# Recognition of a RelE/ParE family toxin by a nanobody

The surface covered by the nanobody belonged to a type II toxin-antitoxin system RelE/ParE family toxin from a Flavobacteriales bacterium. It was largely helical, with exposed leucines and a tryptophan set among charged side chains. All structures and binding effects described here were computed, not measured in a laboratory.

Target sequence: MTLEVSTSARQRLLGIWKRIRDGSSVERAEKVEERLLLRANELLAEPLKGPPEPHLAELNEGHRFLLLGRYKIIYRIIGEVIHITDFFDTKQHPSRMRG

Starting nanobody sequence: QVQLVESGGGLVQAGGSLRLSCAASGFTISTYFAYWYRQAPGKEREWVAAIGPSGSTTRYADSVKGRFTISRDNAKNTVYLQMNSLKPEDTAVYYCNVNRLRVLYPPVDYWGQGTQVTVSA

Modelled complex:
Amino acid sequence: MTLEVSTSARQRLLGIWKRIRDGSSVERAEKVEERLLLRANELLAEPLKGPPEPHLAELNEGHRFLLLGRYKIIYRIIGEVIHITDFFDTKQHPSRMRG
Amino acid sequence: QVQLVESGGGLVQAGGSLRLSCAASGFTISTYFAYWYRQAPGKEREWVAAIGPSGSTTRYADSVKGRFTISRDNAKNTVYLQMNSLKPEDTAVYYCNVNRLRVLYPPVDYWGQGTQVTVSA
């Protein structure tokens, strides 16, 4: 199993990083980024750990999620690759979630 | 020349301890995420532990939680795996991996050659 973070998911994570930097500090932003990425790395040992994501169920593409605080890490498995598709802020409307 | 070199493997009896080291050369690991993986004969490589660039955030596979500790010393450009309460099922080649998944940097991925750990009953 390998883990890939999509371009879309990286852009979302950068947005989170910038918001925290601007509202707090670079040090805080880097810590949150680090925690999110390491949380996602748990999937390398347990790819099916996250439950199915209800807000993306109609896509029928097998999306799952992990929680870290207010954030969801959205992913799907294709072959031997875990694709992270979003770092979703649960304070946003679910229609903004990316699959 | 970019290199990761694992060391500290060997033969140990069940219940014993080993400390693995992963020394980086040709680059500075302080901005990299670091990982340990292992591969037993006839099995797929599996993730064991991860540590963030700062060293403050760690994650472990359930099979090693409470027994293994990942750490890093960025001044020595080195990542460690302390393995306690070793079991025969921990027998594998252990690989060090570093990558730069930080959103401000292009992704980079480097692997070591591996070090053998053998745990006898």

Numbering runs sequentially along each chain and follows no antibody scheme. At the outset, the binder's CDR1 and CDR2 loops lay along the target helix bearing Glu34, Leu37, Leu38 and Asn41, while CDR3 reached Arg10, Trp17, Glu30 and Glu33. Each step made replacements in the baseline, the best design up to that point, and was compared with it.

## 1. P53T, R59T and L101N

In the presence of P53T, R59T and L101N, predicted binding to the target appeared enhanced. In CDR2, Thr53 exchanged proline's packing on target Glu34 for a backbone hydrogen bond, which proline, lacking an amide hydrogen, cannot donate. Thr59 still rested against target Leu38 and Glu42 but lacked arginine's salt bridge to the latter. In CDR3, Asn101 hydrogen-bonded to target Arg10, as leucine had through a backbone contact. No replacement could be credited alone, and all three entered the baseline.

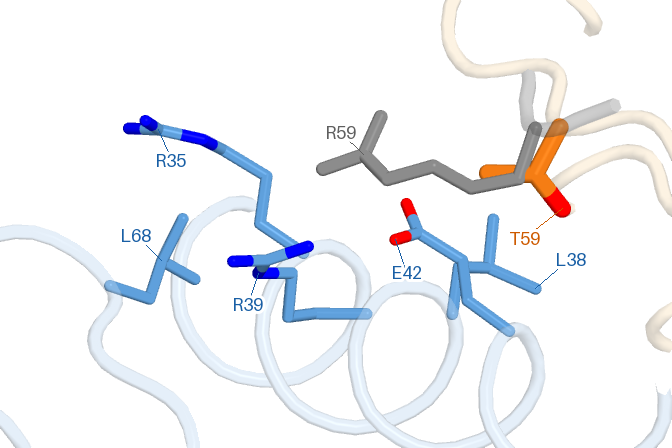
R59T near target Leu38 and Glu42, with the old side chain gray, the new one orange and target residues blue. Only one of the repeated predictions is pictured each time, with dashes for its possible hydrogen bonds; a bond that most other predictions lack is treated as absent in the text.

## 2. F33L, T53I and L104Y

The key point about F33L, T53I and L104Y was that they greatly weakened the predicted interaction. No reliable binding arrangement emerged. In the baseline, Phe33 of CDR1 lay against target Glu34 and Leu37, Thr53 hydrogen-bonded to Glu34, and Leu104 of CDR3 met target Trp17. Losing a ring, losing a hydroxyl or adding bulk could each have disturbed the fit. The baseline stood.

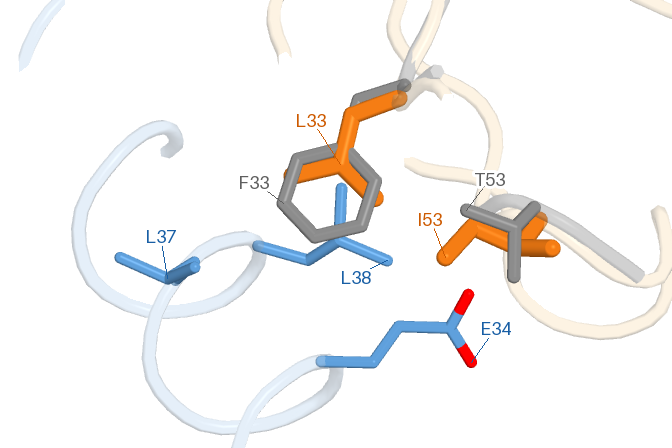
F33L and T53I near target Glu34, Leu37 and Leu38.

## 3. G52D and L104F

The predicted change in binding for G52D and L104F was a large decrease. The nanobody could not be placed with confidence, and the pair was dropped. Gly52 of CDR2 had just grazed target Glu34 and Leu38, so aspartate may have brought crowding and a like charge to that spot. Phenylalanine may also have been too large for Leu104's place against target Trp17.

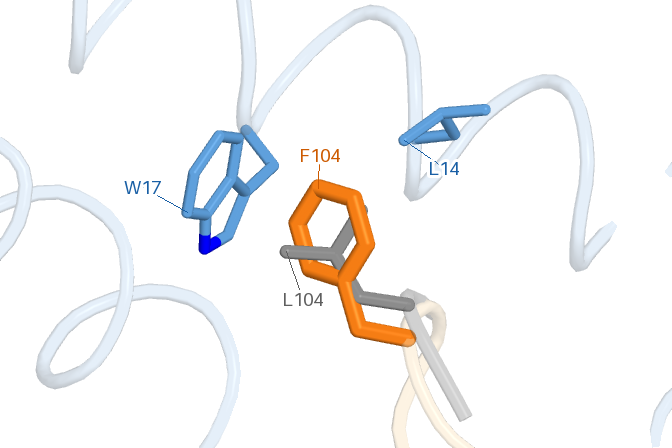
L104F near target Leu14 and Trp17.

## 4. A50G and D109R

Upon replacement with A50G and D109R, the complex was predicted to form more readily. In CDR2, Ala50 had brushed target Leu38 and Asn41, whereas glycine brushed only Leu38. Neither residue at CDR3 position 109 held a steady contact, although binder Asn101 gained a backbone hydrogen bond to target Arg10. The direct contacts explained little, but the charge reversal may have suited this glutamate-rich surface. Both replacements were carried forward.

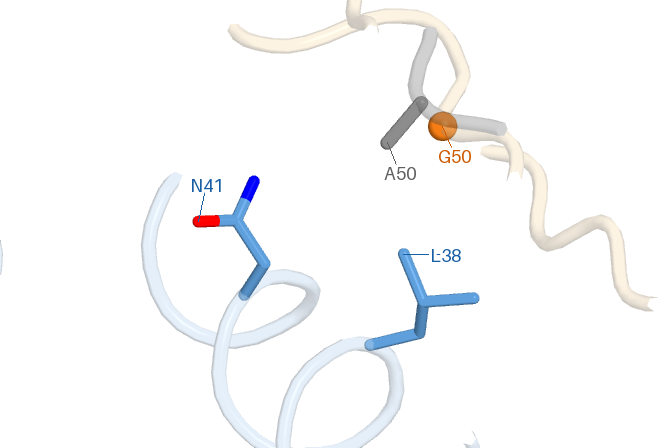
A50G near target Leu38 and Asn41.

## 5. F33E and S56D

With F33E and S56D present, modelled binding appeared diminished. Binder Glu33 scarcely reached target Leu37, where phenylalanine had packed against both Leu37 and Glu34. In CDR2, Asp56 turned serine's hydrogen bond with target Lys31 into a salt bridge, and binder Arg109 paired with target Glu4. These gains apparently did not offset placing an acid on a partly hydrophobic, partly acidic patch. Neither replacement was kept.

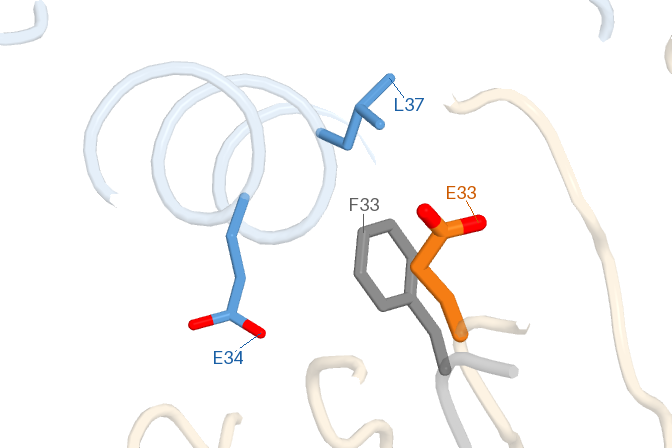
F33E near target Glu34 and Leu37.

## 6. F33Y and G52R

What mattered about F33Y and G52R was that they sharply weakened the computed interaction. No dependable model of the complex resulted, and the baseline stayed. Tyrosine added only a hydroxyl to the ring lying on target Glu34 and Leu37, whereas arginine put a long chain where glycine had skimmed Glu34 and Leu38. Crowding at binder position 52 was plausible, though not isolated.

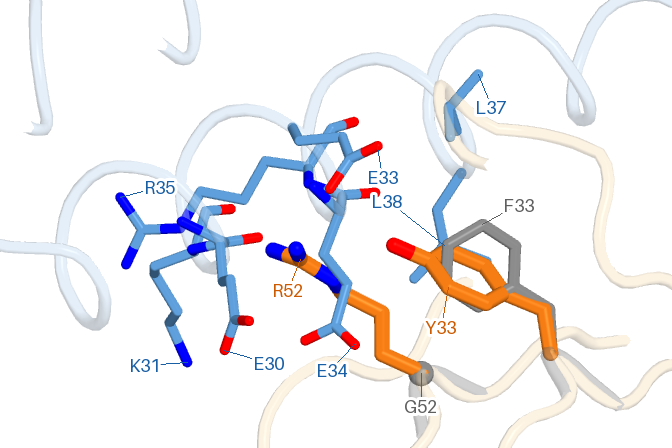
G52R and F33Y laid onto the earlier design's pose, near target Glu34, Leu37 and Leu38.

## 7. S56G, T57P and T59R

For S56G, T57P and T59R, the expected change in binding was a decrease. Binder Ser56 and Thr57, both in CDR2, had hydrogen-bonded to target Lys31, and neither successor did. Pro57 lay against target Arg35 and Leu38 instead of Glu34 and Leu38, and binder Asn101 lost its backbone bond to target Arg10. Arg59 recovered the salt bridge to target Glu42, but that did not rescue the combination, which was set aside.

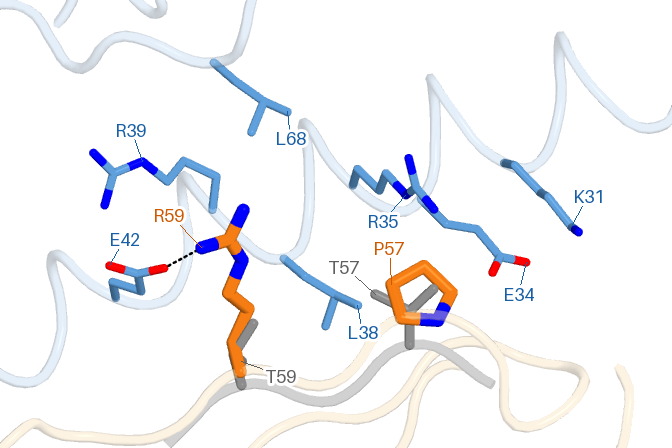
T57P and T59R near target Lys31, Arg35, Leu38 and Glu42.

## 8. N101E and R102K

After N101E and R102K, the modelled complex formed less readily. Binder Glu101 lost asparagine's hydrogen bonding to target Arg10 and made only glancing contacts, including with the like-charged Glu33. Its CDR3 neighbour Lys102 formed salt bridges with target Glu30 and Glu34, but lacked arginine's bridge to Glu33 and its hydrogen bonds involving Arg10 and Glu30. Positive charge alone may not have reproduced that network. The baseline was retained.

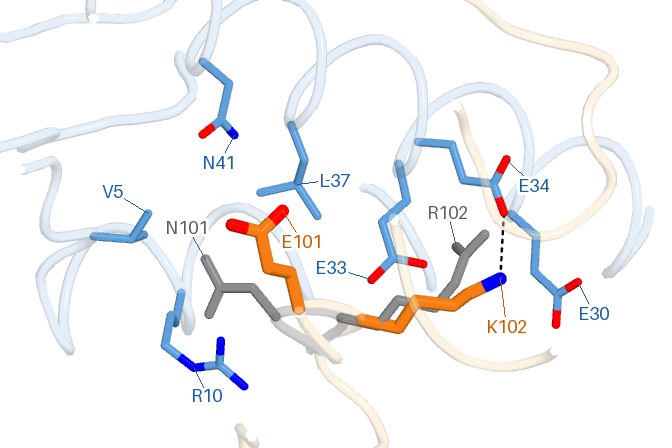
R102K and N101E near target Arg10, Glu30, Glu33 and Glu34.

## 9. F33R and T59I

In the presence of F33R and T59I, predicted binding appeared greatly diminished. No trustworthy placement was found, and both were discarded. Arginine might have complemented target Glu34, but it replaced the hydrophobic ring covering Leu37. Isoleucine also removed the hydroxyl of binder Thr59, beside target Leu38 and Glu42.

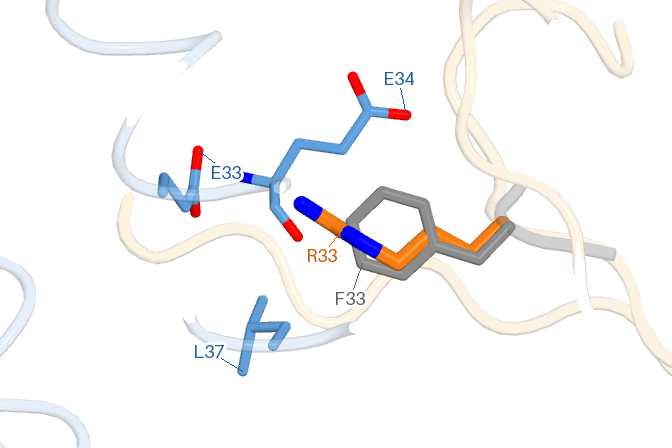
F33R near target Glu33, Glu34 and Leu37.

## 10. T57I and L104V

The notable thing about T57I and L104V was that they left the predicted interaction about the same. Binder Ile57 gave up the hydrogen bond to target Lys31 and the packing on Glu34, settling against Arg35 and Leu38. The smaller Val104 still met target Trp17. Hydrophobic contact persisted at both sites, perhaps explaining the tolerance, but the baseline did not change.

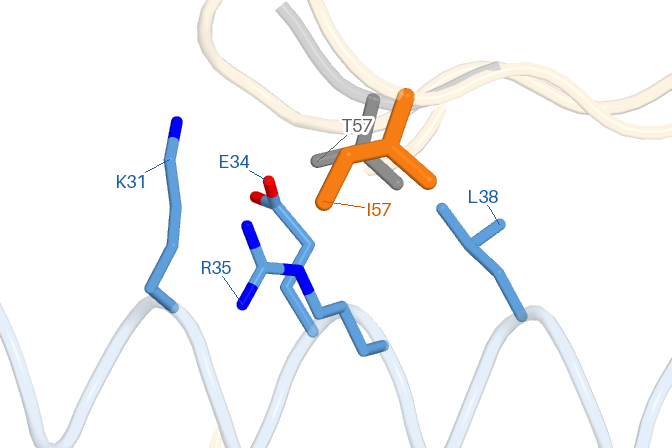
T57I near target Lys31, Glu34, Arg35 and Leu38.

## 11. G50A, S54N and T57D

The computed change in binding for G50A, S54N and T57D was essentially none. Within CDR2, Ala50 held no steady contact, Asn54 brushed target Glu34 as serine had, and Asp57 kept only the packing on target Leu38. Hydrogen bonding to target Lys31 disappeared, while binder Tyr35 gained a hydrogen bond to target Asn41 and contact with Leu44. Gains and losses may have balanced, and the baseline remained.

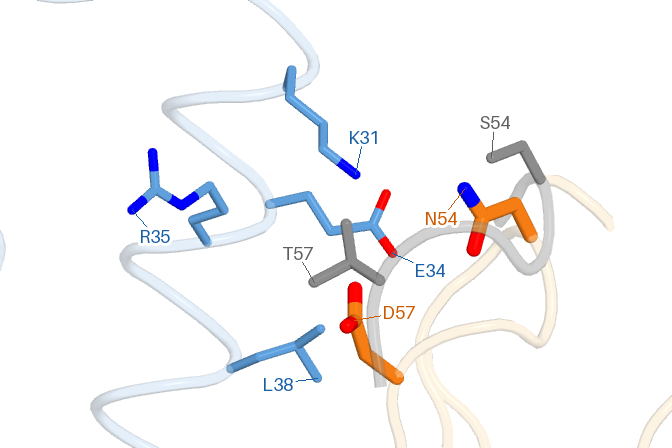
T57D and S54N near target Lys31, Glu34 and Leu38.

## 12. T59I and L104I

Upon introduction of T59I and L104I, the complex was expected to form less readily. Binder Ile59 kept contact with target Glu42 but lost Leu38, and Ile104 no longer held against target Trp17. Because valine had kept that contact, branching near the backbone could not alone explain its loss. The diminished hydrophobic packing was a plausible cause of the decline, and neither replacement was adopted.

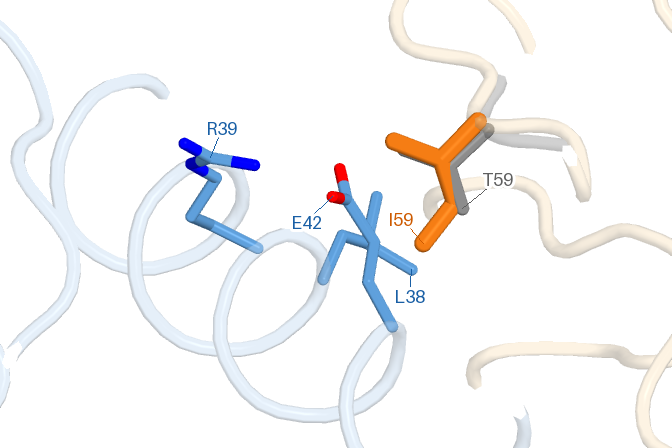
T59I near target Leu38, Arg39 and Glu42.

## 13. T53Q, N101Y and R102S

With T53Q, N101Y and R102S in place, modelled binding appeared much diminished. The complex had no credible geometry, and the baseline held. The replacements altered binder residues that had hydrogen-bonded to target Glu34 and Arg10, and removed Arg102's salt bridges to target Glu33 and Glu34. Serine offered neither the reach nor the charge to maintain those bridges, though its share of the loss was unknown.

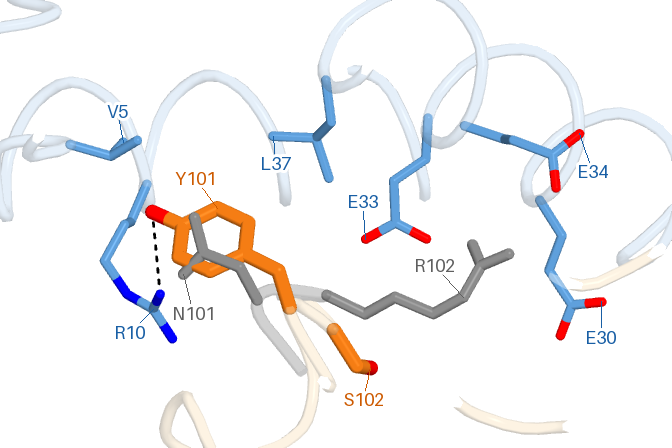
R102S and N101Y near target Arg10, Glu30, Glu33 and Glu34.

## 14. Y35G and P107V

The main point about Y35G and P107V was that they weakened the predicted interaction. Tyr35 of CDR1 had covered target Leu38 and Asn41, and glycine made no lasting contact. In CDR3, Val107 only grazed target Arg10, where proline had made no steady contact. Removing the aromatic side chain seemed the likelier cause. The pair was not kept.

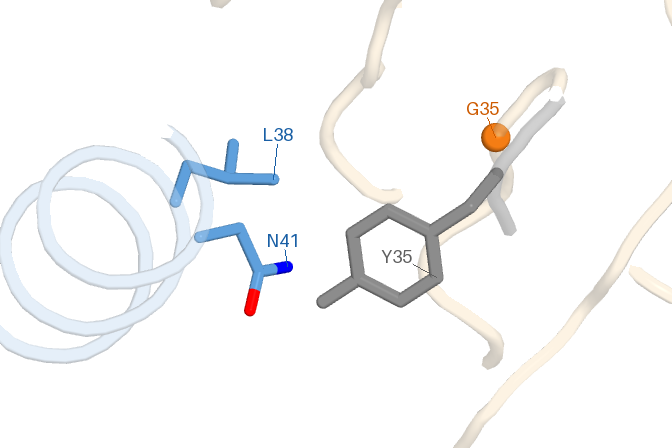
Y35G near target Leu38 and Asn41.

## 15. I51G and N101A

The predicted change in binding for I51G and N101A was a decrease. CDR2 position 51 only skimmed target Leu38 with either residue. Binder Ala101 lost the hydrogen bonding to target Arg10 and merely brushed Glu33 and Leu37, while binder Arg102 lost hydrogen bonds and switched a salt bridge from Glu34 to Glu30. Alanine may have been too small to compensate through packing, and glycine may have loosened CDR2. The baseline stood.

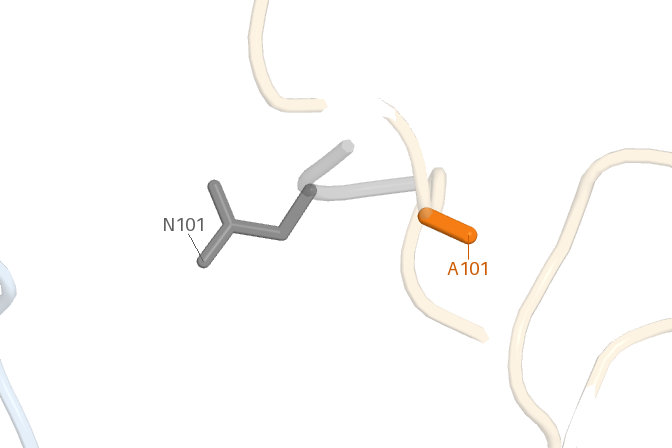
N101A with the old binder laid onto the new pose, and no target residue close enough to be drawn.

## 16. F33K and Y105W

Following F33K and Y105W, the complex was predicted to form far less readily. No convincing arrangement was obtained, and both were dropped. Lysine removed the ring lying on target Glu34 and Leu37. Tyr105 of CDR3 had made a backbone hydrogen bond with target Arg10, which tryptophan could in principle retain unless its bulk shifted the loop.

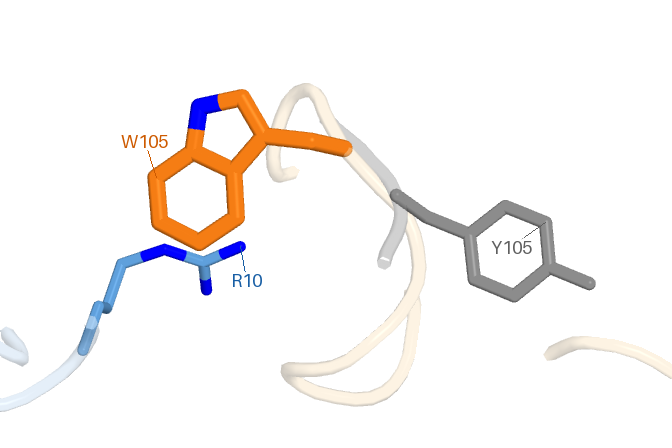
Y105W laid onto the earlier design's pose, near target Arg10.

## 17. S56G and N101L

In the presence of S56G and N101L, predicted binding appeared greatly enhanced. Binder Gly56 gave up the hydrogen bond to target Lys31, and Leu101 traded hydrogen bonding to target Arg10 for packing on Leu37. Binder Phe33 and Tyr35 gained contacts with target Asn41, Tyr35 also reached Leu44, and a like-charge approach between binder Asp62 and target Glu46 disappeared.

Leucine plausibly supplied hydrophobic cover that glutamate and alanine had not. Yet it had been present at the start, and S56G had featured in the decline at step 7, so the benefit may have depended on context. Both entered the baseline.

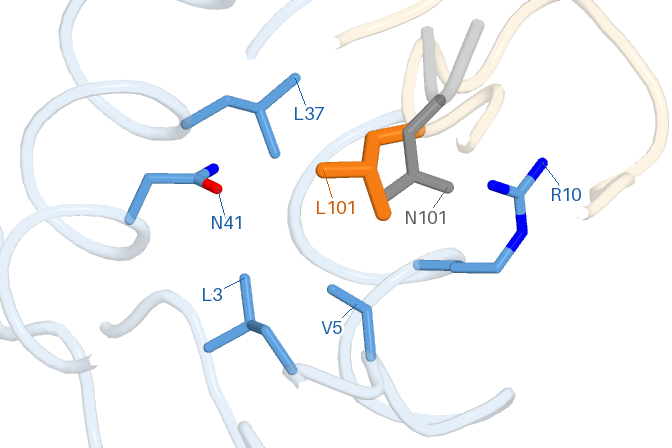
N101L near target Val5, Arg10, Leu37 and Asn41.

## 18. G52M, R102G and V103I

The thing to know about G52M, R102G and V103I was that they severely weakened the modelled interaction. The nanobody had no reliable position, and the baseline was kept. Methionine added bulk beside target Glu34 and Leu38, and glycine removed the salt bridges to Glu30 and Glu33. Isoleucine enlarged Val103 of CDR3, which had nestled against target Arg10, Leu13 and Leu14. Any of these could have contributed.

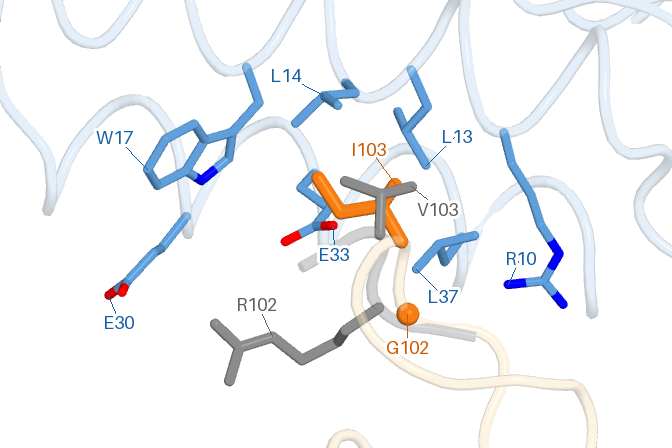
V103I and R102G near target Arg10, Leu13, Leu14, Glu30 and Glu33.

## What the predictions favored

The best design came from step 17, with a confidently modelled interface and far better predicted binding than the start. It carried A50G, P53T, S56G, R59T and D109R, with Leu101 restored.

Final nanobody sequence: QVQLVESGGGLVQAGGSLRLSCAASGFTISTYFAYWYRQAPGKEREWVAGIGTSGGTTTYADSVKGRFTISRDNAKNTVYLQMNSLKPEDTAVYYCNVNRLRVLYPPVRYWGQGTQVTVSA

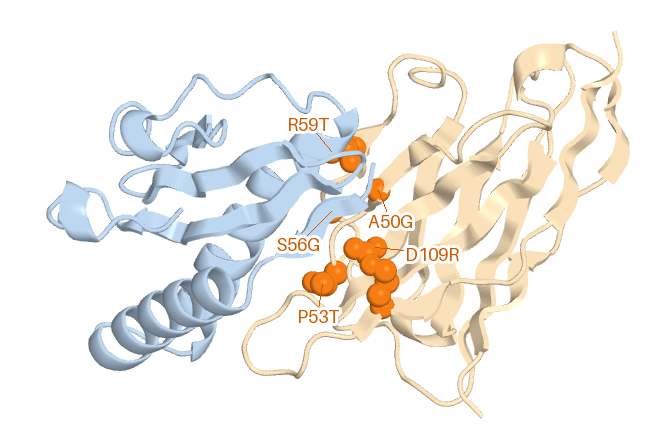
The final complex, with the target pale blue, the binder pale orange and side chains differing from the start as orange spheres.

The predictions favored hydrophobic cover for target Leu37, Leu38, Asn41 and Leu44, supplied by aromatic Phe33 and Tyr35, framework Trp47 and aliphatic Leu101. Binder Val103 fitted against target Leu13 and Leu14, and leucine or valine at position 104 met Trp17. Around these patches, the favored design offered partners for acidic residues: Thr53 for target Glu34, Arg102 for Glu30 and Glu33, and Arg109 for Glu4. Backbone hydrogen bonds tied binder Val103 and Tyr105 to target Arg10, while binder position 57 tolerated varied chemistry.

Because replacements always came in groups, the cautions remained inferences. The predictions disfavored any tested replacement of Phe33, Gly52 or Arg102, removal of the Tyr35 ring, isoleucine at 59, aromatic bulk at 104, and salt bridges gained at the expense of hydrophobic packing.